# Mutating a minibinder against competence protein ComFC

The target was competence protein ComFC from Bacillaceae, possibly a single domain of it.

Target sequence: MKCGRPDGDGICPDCRQWQVTNPGLLEWNRSVFSYEEAAKDFVARWKYRGDYALLEALIPEVQRIFKREQLGEVSFLAVPLSIEREKERGFNQSEAIIHHLGLKPIHAFKRVHSGKQAKKGRQGRLRGINPFSLVTEVDGPCVIVDDIYTTGRTIRHMAALLKQSGCPAVYSFTLFR

Starting binder sequence: MTPRKRRLIRAIRILNEMIAEAREEMKEGEDGDDGKYTREEYKTILKFLLRLRSRTKKQLKKQ

Co-folded model of the target and the binder:
């Protein structure tokens, strides 16, 4: 499985490791930009500013890569806001990306409030727990849209829930890797 | 002025600010302070930001 790096080379080390540990969970990930340090820096500055207008600068390339994939009829799933995003008073970048593609985001996930259970149990028990729960069935193939793909852990957690519920194919589409 | 044109103008302004920030951070690292990135990493960051600004300006001209 390719992670969608635009360098045109074969399978990256993370995708090779992924095929060994979690085969079939994610069909592929596509990332629009793969400038590792520049991407991290850009995302950090963007999140700090909380201004959706900056997404306009990225949209032409996002649209070009998206149209190239020709996904057909698939559901586009938003990643729910983190606590840090709520503090920023910003926008949901996943929703914004989907909207700029002319598509409707589906809010199939919420973050699990595990703080009360963590206080009851050992803190170590939370390390393996999926931080998401699925709140809407997704019947067909779907794309998880996010701003950055690093190791794919967040997307992997969401994909596991979708596959457990019977989703036939899960993809991901991100701005950066 | 259209809403999209307004957003493009705002995006360019923000990119200008990011470019200035990155340049200032690179200078601070040369003065013996711990920079967040190496000099070569800052050059890569600036190249990305400058390229993005250039493309955004071209989009604005098409409006």
């Amino acid at each position: 499985m390719k992670c969608g790096r635009p360098d045109g080379d074969g399978i990256c080390p993370d995708c090779r490791q992924w095929q060994v540990t979690n085969p079939g969970l994610l069909e592929w990930n596509r990332s629009v930009f793969s400038y590792e340090e520049a991407a991290k820096d850009f995302v950090a500055r963007w999140k700090y500013r909380g201004d959706y207008a900056l997404l306009e600068a990225l949209i032409p390339e996002v649209q070009r890569i998206f149209k190239r994939e020709q996904l057909g009829e698939v559901s586009f799933l938003a990643v729910p806001l983190s606590i840090e995003r709520e503090k920023e008073r910003g926008f949901n970048q996943s929703e914004a990306i989907i909207h700029h593609l002319g598509l409707k985001p589906i809010h199939a996930f919420k973050r699990v409030h595990s703080g009360k259970q963590a206080k009851k149990g050992r803190q170590g028990r939370l390390r393996g727990i999926n931080p998401f729960s699925l709140v809407t069935e997704v019947d067909g193939p779907c794309v998880i849209v996010d701003d950055i793909y690093t190791t794919g852990r967040t997307i992997r957690h969401m994909a596991a829930l979708l596959k457990q519920s019977g989703c036939p194919a899960v993809y991901s589409f991100t701005l950066f890797r | 002025m259209t809403p999209r044109k307004r957003r493009l103008i705002r995006a360019i302004r923000i990119l200008n600010e990011m470019i200035a920030e990155a340049r200032e951070e690179m200078k601070e690292g040369e003065d013996g302070d711990d920079g967040k990135y190496t000099r070569e990493e800052y050059k890569t960051i600036l190249k990305f930001l400058l390229r993005l600004r250039s493309r955004t300006k071209k989009q604005l001209k098409k409006q």

The structures and binding effects below may be plausible, but all were computed and none was measured.

## Trial 1: L to Y at position 49

L49, in the binder's second helix, only grazed target F42. Replacing it with tyrosine was expected to enhance affinity, so this variant became the reference, the best design so far and the basis for further mutation. Y49 packed against target F42 and hydrogen-bonded to its backbone and to target D41. A ring tipped with a hydroxyl probably suited this spot, where greasy and polar groups sat side by side.

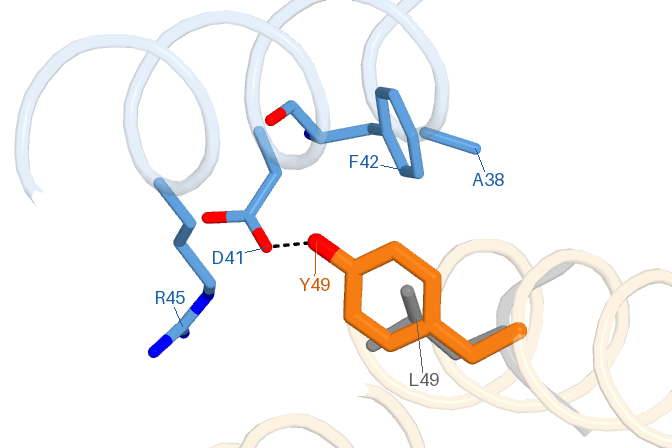
L to Y at position 49 near target D41, F42 and R45, with the old side chain in gray, the new one in orange and target residues in blue. The close-ups each come from a single predicted structure, whose polar contacts are dashed; the text goes by what most predictions agree on, which may be fewer bonds.

## Trial 2: A to V at position 22

In the first helix, A22 made slight contact with target R45. Predicted affinity rose with valine, which was carried forward. V22 only brushed target D41 and R45, but binder Y49 gained a hydrogen bond to the D41 backbone. The added bulk may have helped settle the tyrosine.

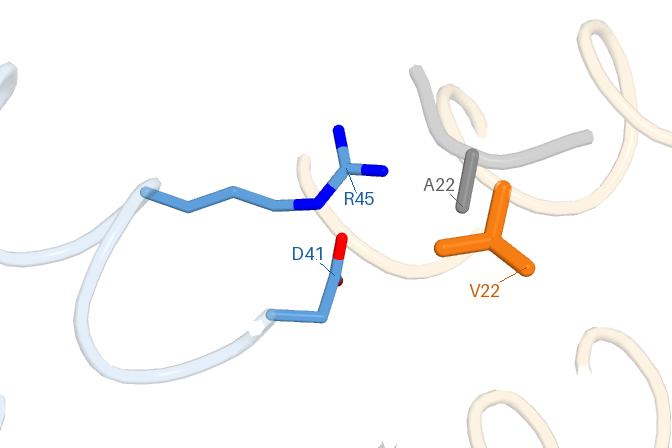
A to V at position 22, beside target D41 and R45.

## Trial 3: M to F at position 18

The first helix's M18 lay against target F42, R45, R49 and L54. Phenylalanine left predicted affinity about the same and was not kept. It touched the same four residues, suggesting that either large hydrophobic side chain could cover this patch.

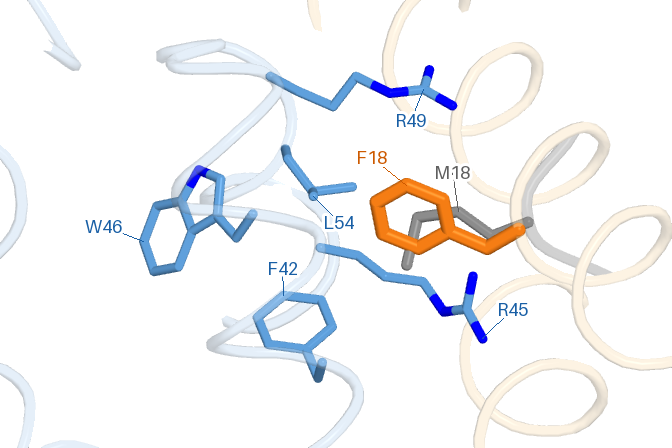
M to F at position 18, among target F42, R45, W46, R49 and L54.

## Trial 4: A to D at position 11

A11, also in the first helix, lightly touched target A53, L54 and E56. The aspartate variant was far less likely to bind, by the model. D11 pressed on target L54 and brought its negative charge near E56, while binder R7 lost its packing on target Y52 and A53. Repulsion and crowding could both have contributed.

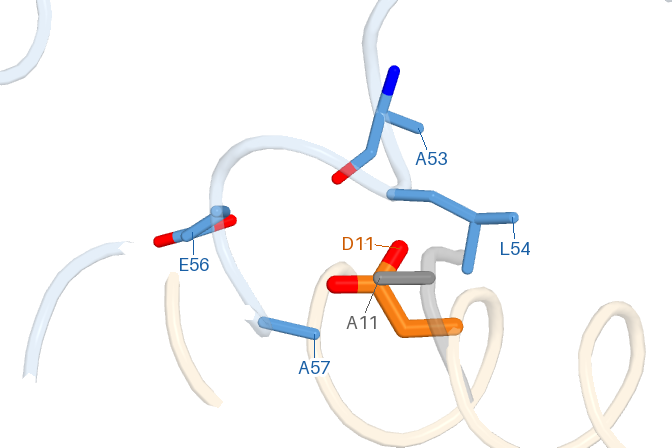
A to D at position 11, facing target A53, L54, E56 and A57.

## Trial 5: A to H at position 11

The same alanine, just within reach of target A53, L54 and E56, was next changed to histidine. This was predicted to destabilize the complex severely. H11 packed on target E56 and A57, and binder R7 again lost packing contacts. Since histidine carries no negative charge, size looked like the shared problem.

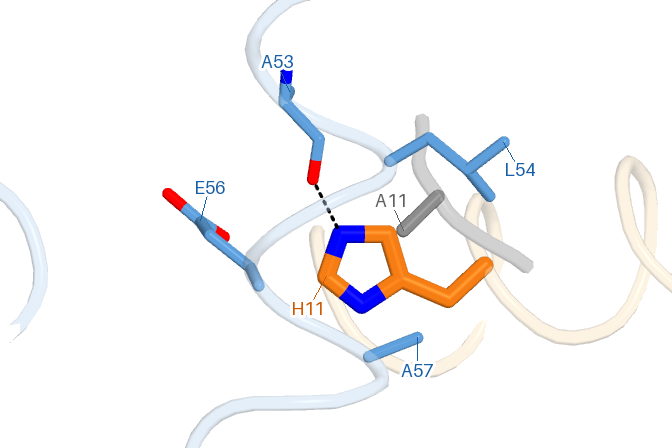
A to H at position 11, next to target A53, L54, E56 and A57.

## Trial 6: L to M at position 15

L15 in the first helix rested on target L54. Methionine was expected to reduce affinity. It contacted target A57 instead, and binder R55 lost its salt bridge to target E61. The flexible chain may have given up a good fit without gaining a polar interaction in return.

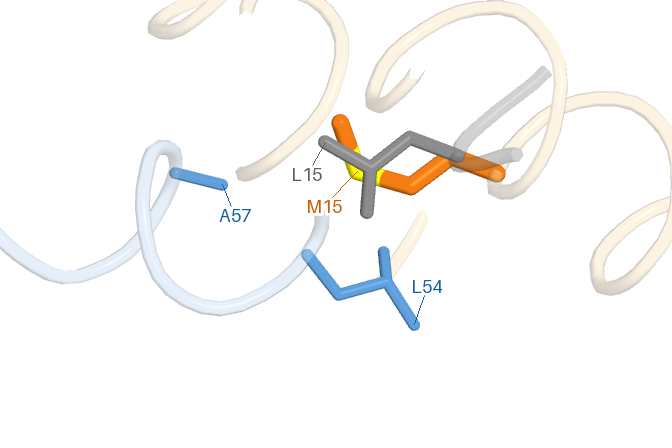
L to M at position 15, with target L54 and A57.

## Trial 7: I to F at position 45 and Y to L at position 49

On the second helix, I45 packed against target A38 and D41, while Y49 hydrogen-bonded to target D41 and F42 and leaned on F42 and R45. With both replaced, predicted affinity fell sharply. F45 moved onto target F42, and L49 had no lasting contact. Undoing the first trial's gain probably cost something, but the share due to F45 could not be separated.

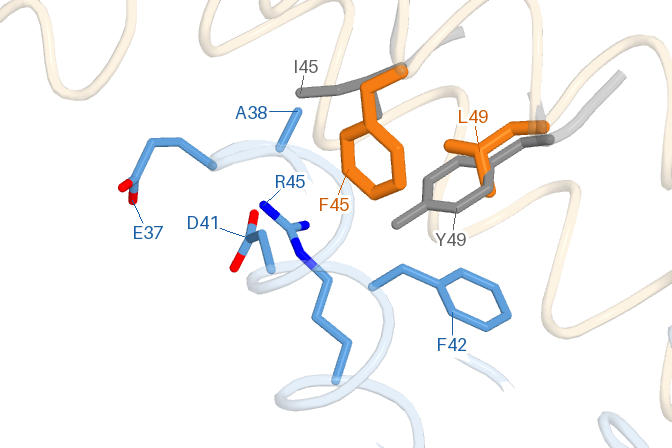
I to F at position 45 and Y to L at position 49, near target E37, A38, D41, F42 and R45.

## Trial 8: E to D at position 21 and Y to R at position 37

E21 in the first helix formed salt bridges with target R45 and R49, and Y37 in the binder's loop packed on and hydrogen-bonded to target D41. The double mutant was about as likely to bind as the reference, by the model, and was set aside. The shorter D21 kept only the R45 bridge. Binder R37 paired with target D41 but also approached the positive R45, so gains and losses may have canceled.

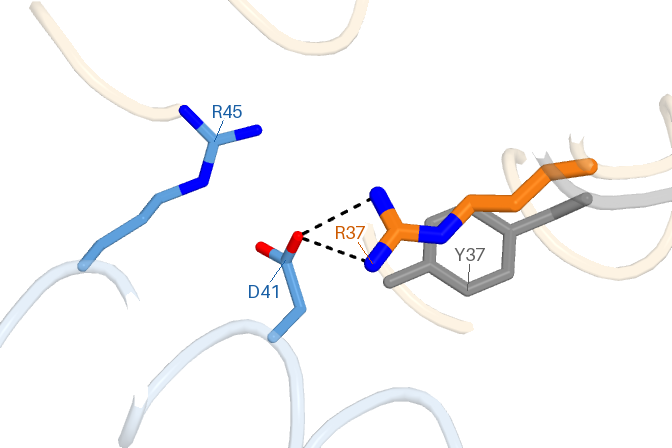
Y to R at position 37, beside target D41 and R45.

## Trial 9: L to E at position 52

The second helix's L52 sat against target F42, A57 and L58. Glutamate was expected to reduce affinity greatly. E52 retained only the L58 contact, and the salt bridge from binder R55 to target E61 disappeared. The likely cost was stripping water from a charged group on a hydrophobic surface that offered it no partner.

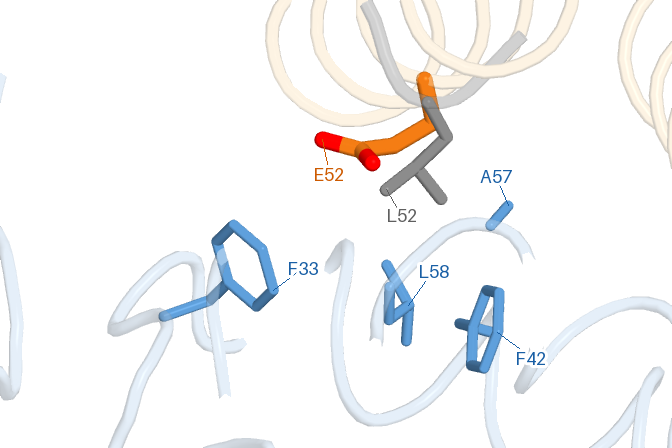
L to E at position 52, among target F33, F42, A57 and L58.

## Trial 10: E to H at position 41

Binder E41, in the second helix, packed against the similarly charged target E37. Predicted affinity hardly moved with histidine, and the reference stood. H41 kept the packing without the like-charge pairing, which suggested that the repulsion had mattered little.

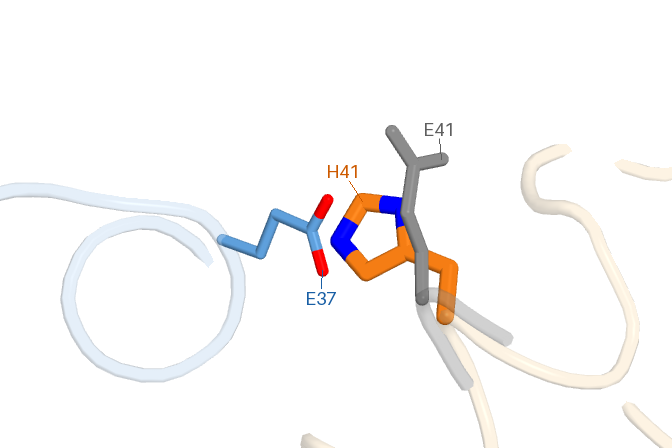
E to H at position 41, next to target E37.

## Trial 11: E to F at position 21

Here binder E21, the salt-bridge partner of target R45 and R49, became phenylalanine. The mutation was predicted to destabilize the complex strongly. F21 scarcely reached R45, both bridges vanished, and binder E25 lost its own bridge to R45. Together with the aspartate tolerated in trial 8, this pointed to a need for negative charge here.

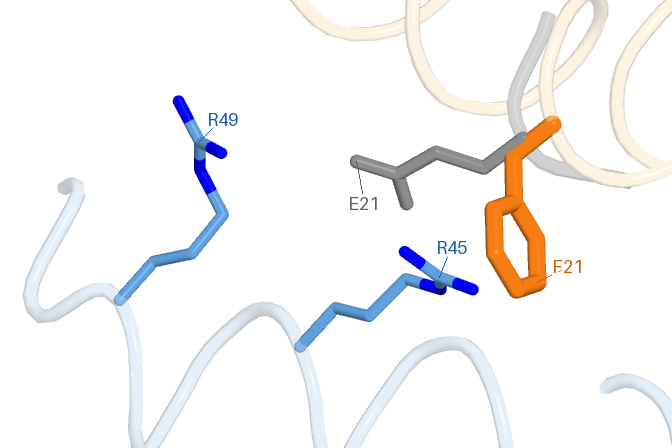
E to F at position 21, opposite target R45 and R49.

## Trial 12: L to Q at position 15 and Y to N at position 37

Binder L15 rested on target L54, and the loop's Y37 held target D41 through packing and a hydrogen bond. Together, the two mutations were predicted to stabilize the complex, and this design became the reference.

Q15 packed on target A57 and hydrogen-bonded to its backbone, while N37 made no persistent contact. The binder also shifted on the target: its L8 and A11 met target P60, its R10 paired with target E56, and its R7 lost packing on target Y52, A53 and E56. The glutamine amide offered a bond that methionine had not, which may have favored the new placement, but neither mutation was tested alone.

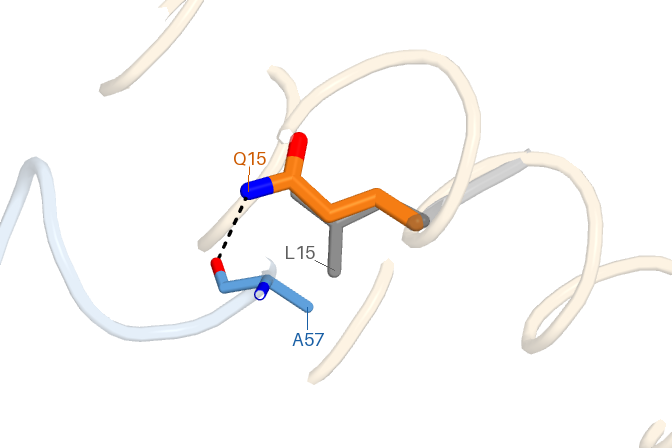
L to Q at position 15 near target A57, with the old binder laid onto the new pose.

## Trial 13: F to Y at position 48

In the new reference, F48 of the second helix nestled against target F33, A38 and L58. Tyrosine made the design less likely to bind, by the model. Y48 kept F33 and A38 but lost L58, and binder L52 came off target F33. The hydroxyl may have been awkward in these largely nonpolar surroundings.

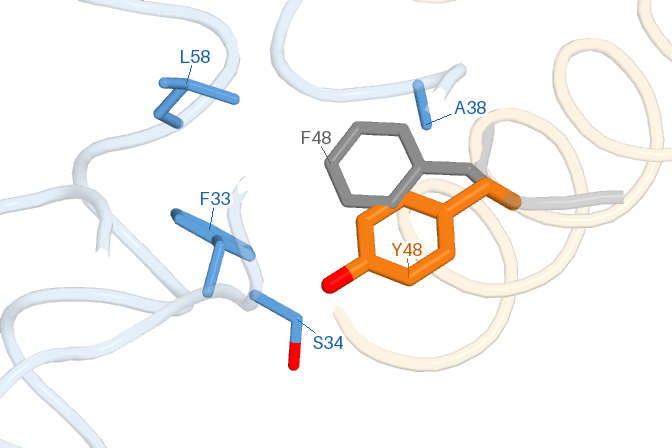
F to Y at position 48, near target F33, S34, A38 and L58.

## Trial 14: A to F at position 11

Since the shift, binder A11 had packed on target P60. Predicted affinity fell steeply when it became phenylalanine. F11 reached target E56, I59 and P60, but binder L8 and Q59 both lost hold of P60. The ring probably acted as a wedge. Acidic, polar and hydrophobic replacements had now all fared badly, and all were larger than alanine.

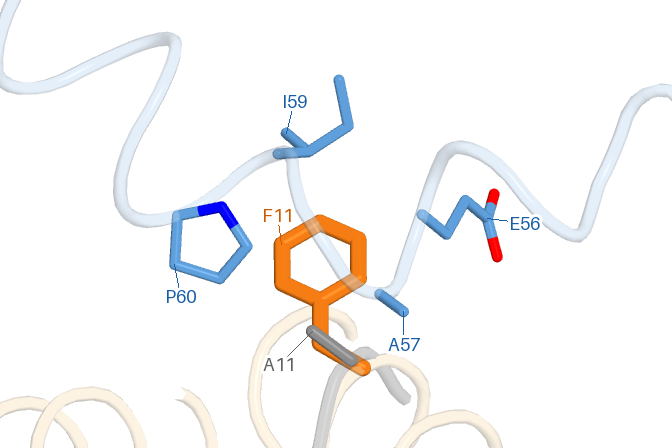
A to F at position 11, against target E56, A57, I59 and P60.

## Trial 15: K to R at position 47

K47 in the second helix had no consistent contact with the target. Arginine was expected to leave affinity essentially unchanged and was not adopted. It made no stable contact either, as might be expected when one positive side chain replaces another away from the interface.

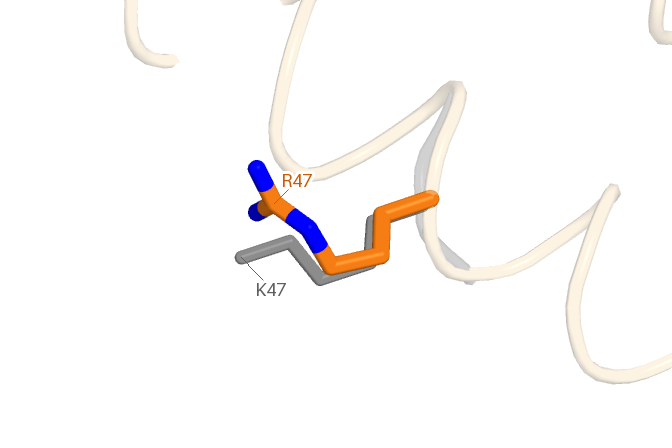
K to R at position 47, with no target residue close enough to be drawn.

## Trial 16: T to I at position 44

T44, on the second helix, skimmed target A38. Isoleucine had no clear effect on the predicted stability of the complex, so threonine stayed. I44 packed on target E37, but a hydrophobic group probably had little to gain beside that charged residue.

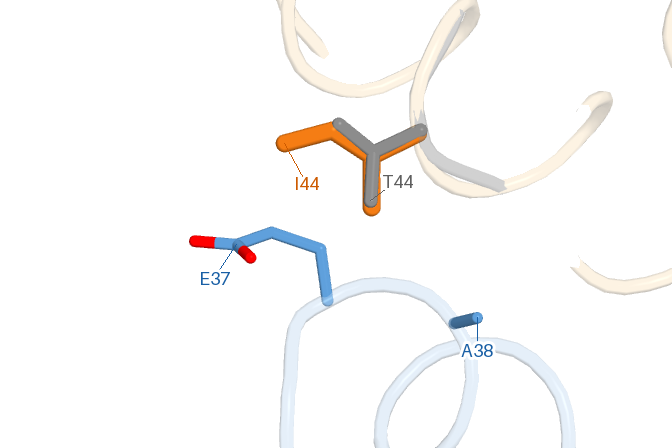
T to I at position 44, beside target E37 and A38.

## Trial 17: F to I at position 48

Binder F48, with its contacts to target F33, A38 and L58, was changed to isoleucine. This was expected to reduce affinity. I48 touched target F33, Y35 and A38 but not L58. A smaller, branched side chain may have filled the space less well than a flat ring.

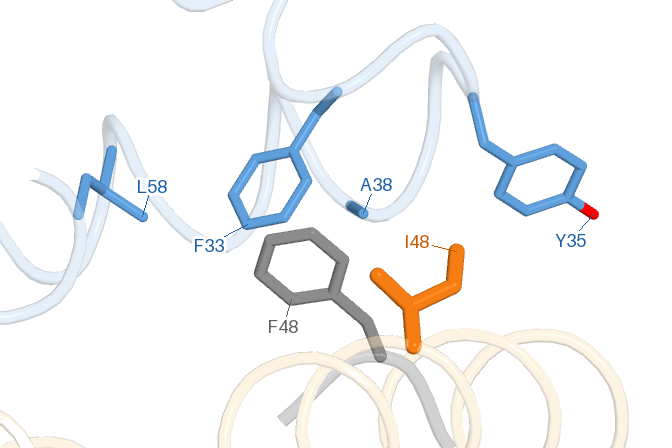
F to I at position 48, among target F33, Y35, A38 and L58.

## Trial 18: I to T at position 14

I14 in the first helix covered target A53, L54 and A57. With threonine, predicted affinity fell. T14 still met L54 and A57 but no longer reached A53. Being smaller and more polar, it presumably buried less of this hydrophobic patch.

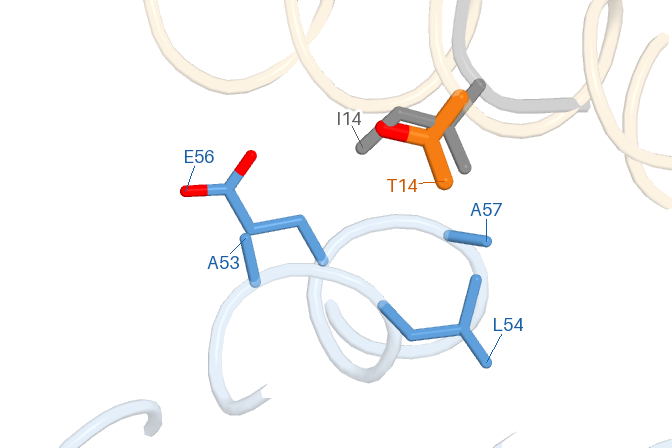
I to T at position 14, facing target A53, L54, E56 and A57.

## Trial 19: F to W at position 48

Tryptophan replaced binder F48 in its place against target F33, A38 and L58. By the model, binding was about as likely as before, and the reference was retained. W48 packed on F33 and A38. Like tyrosine and isoleucine it lost L58, so that loss alone could not explain their poorer outcomes. Its broad ring may have compensated, though the contacts did not settle this.

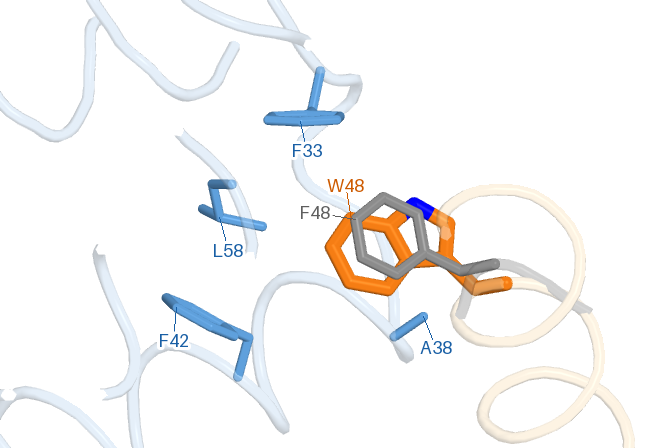
F to W at position 48, near target F33, A38, F42 and L58.

## The final design and what the target wants

The best design came from trial 12 and was far more likely to bind than the starting one, by the model, with a confidently predicted interface. It carried L to Q at position 15, A to V at position 22, Y to N at position 37 and L to Y at position 49.

Final binder sequence: MTPRKRRLIRAIRIQNEMIAEVREEMKEGEDGDDGKNTREEYKTILKFYLRLRSRTKKQLKKQ

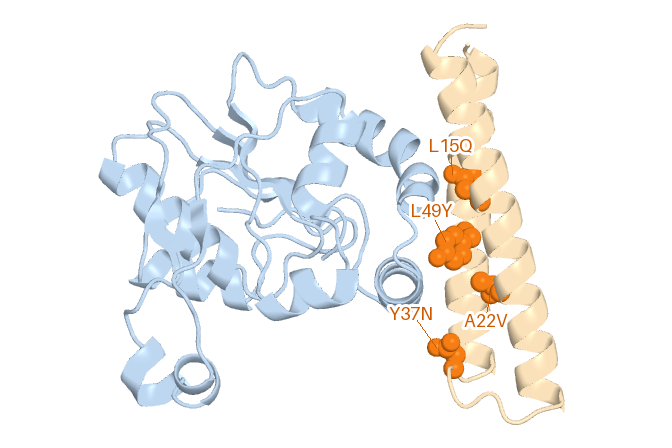
The final complex, with the target in pale blue, the binder in pale orange and the side chains that differ from the start as orange spheres.

The predictions favored hydrophobic coverage of the target's nonpolar patches: isoleucine at binder position 14 over target A53, L54 and A57, phenylalanine or tryptophan at 48 against target F33 and A38, and leucine at 52. Methionine and phenylalanine served equally at 18, and valine was preferred to alanine at 22.

Around that packing, they favored polar groups with specific partners: an acid at binder position 21 for target R45 and R49, and tyrosine at 49 for target D41 and F42. Glutamine at 15, bonding to the backbone of target A57, was favored in combination with asparagine at 37. The substitutions tried at binder positions 41, 44 and 47 made little difference.

The largest predicted penalties among single mutations came from enlarging binder A11, putting an acid at 52 and replacing the acid at 21 with a ring. Threonine at 14, methionine at 15, and tyrosine or isoleucine at 48 were also disfavored, though less severely.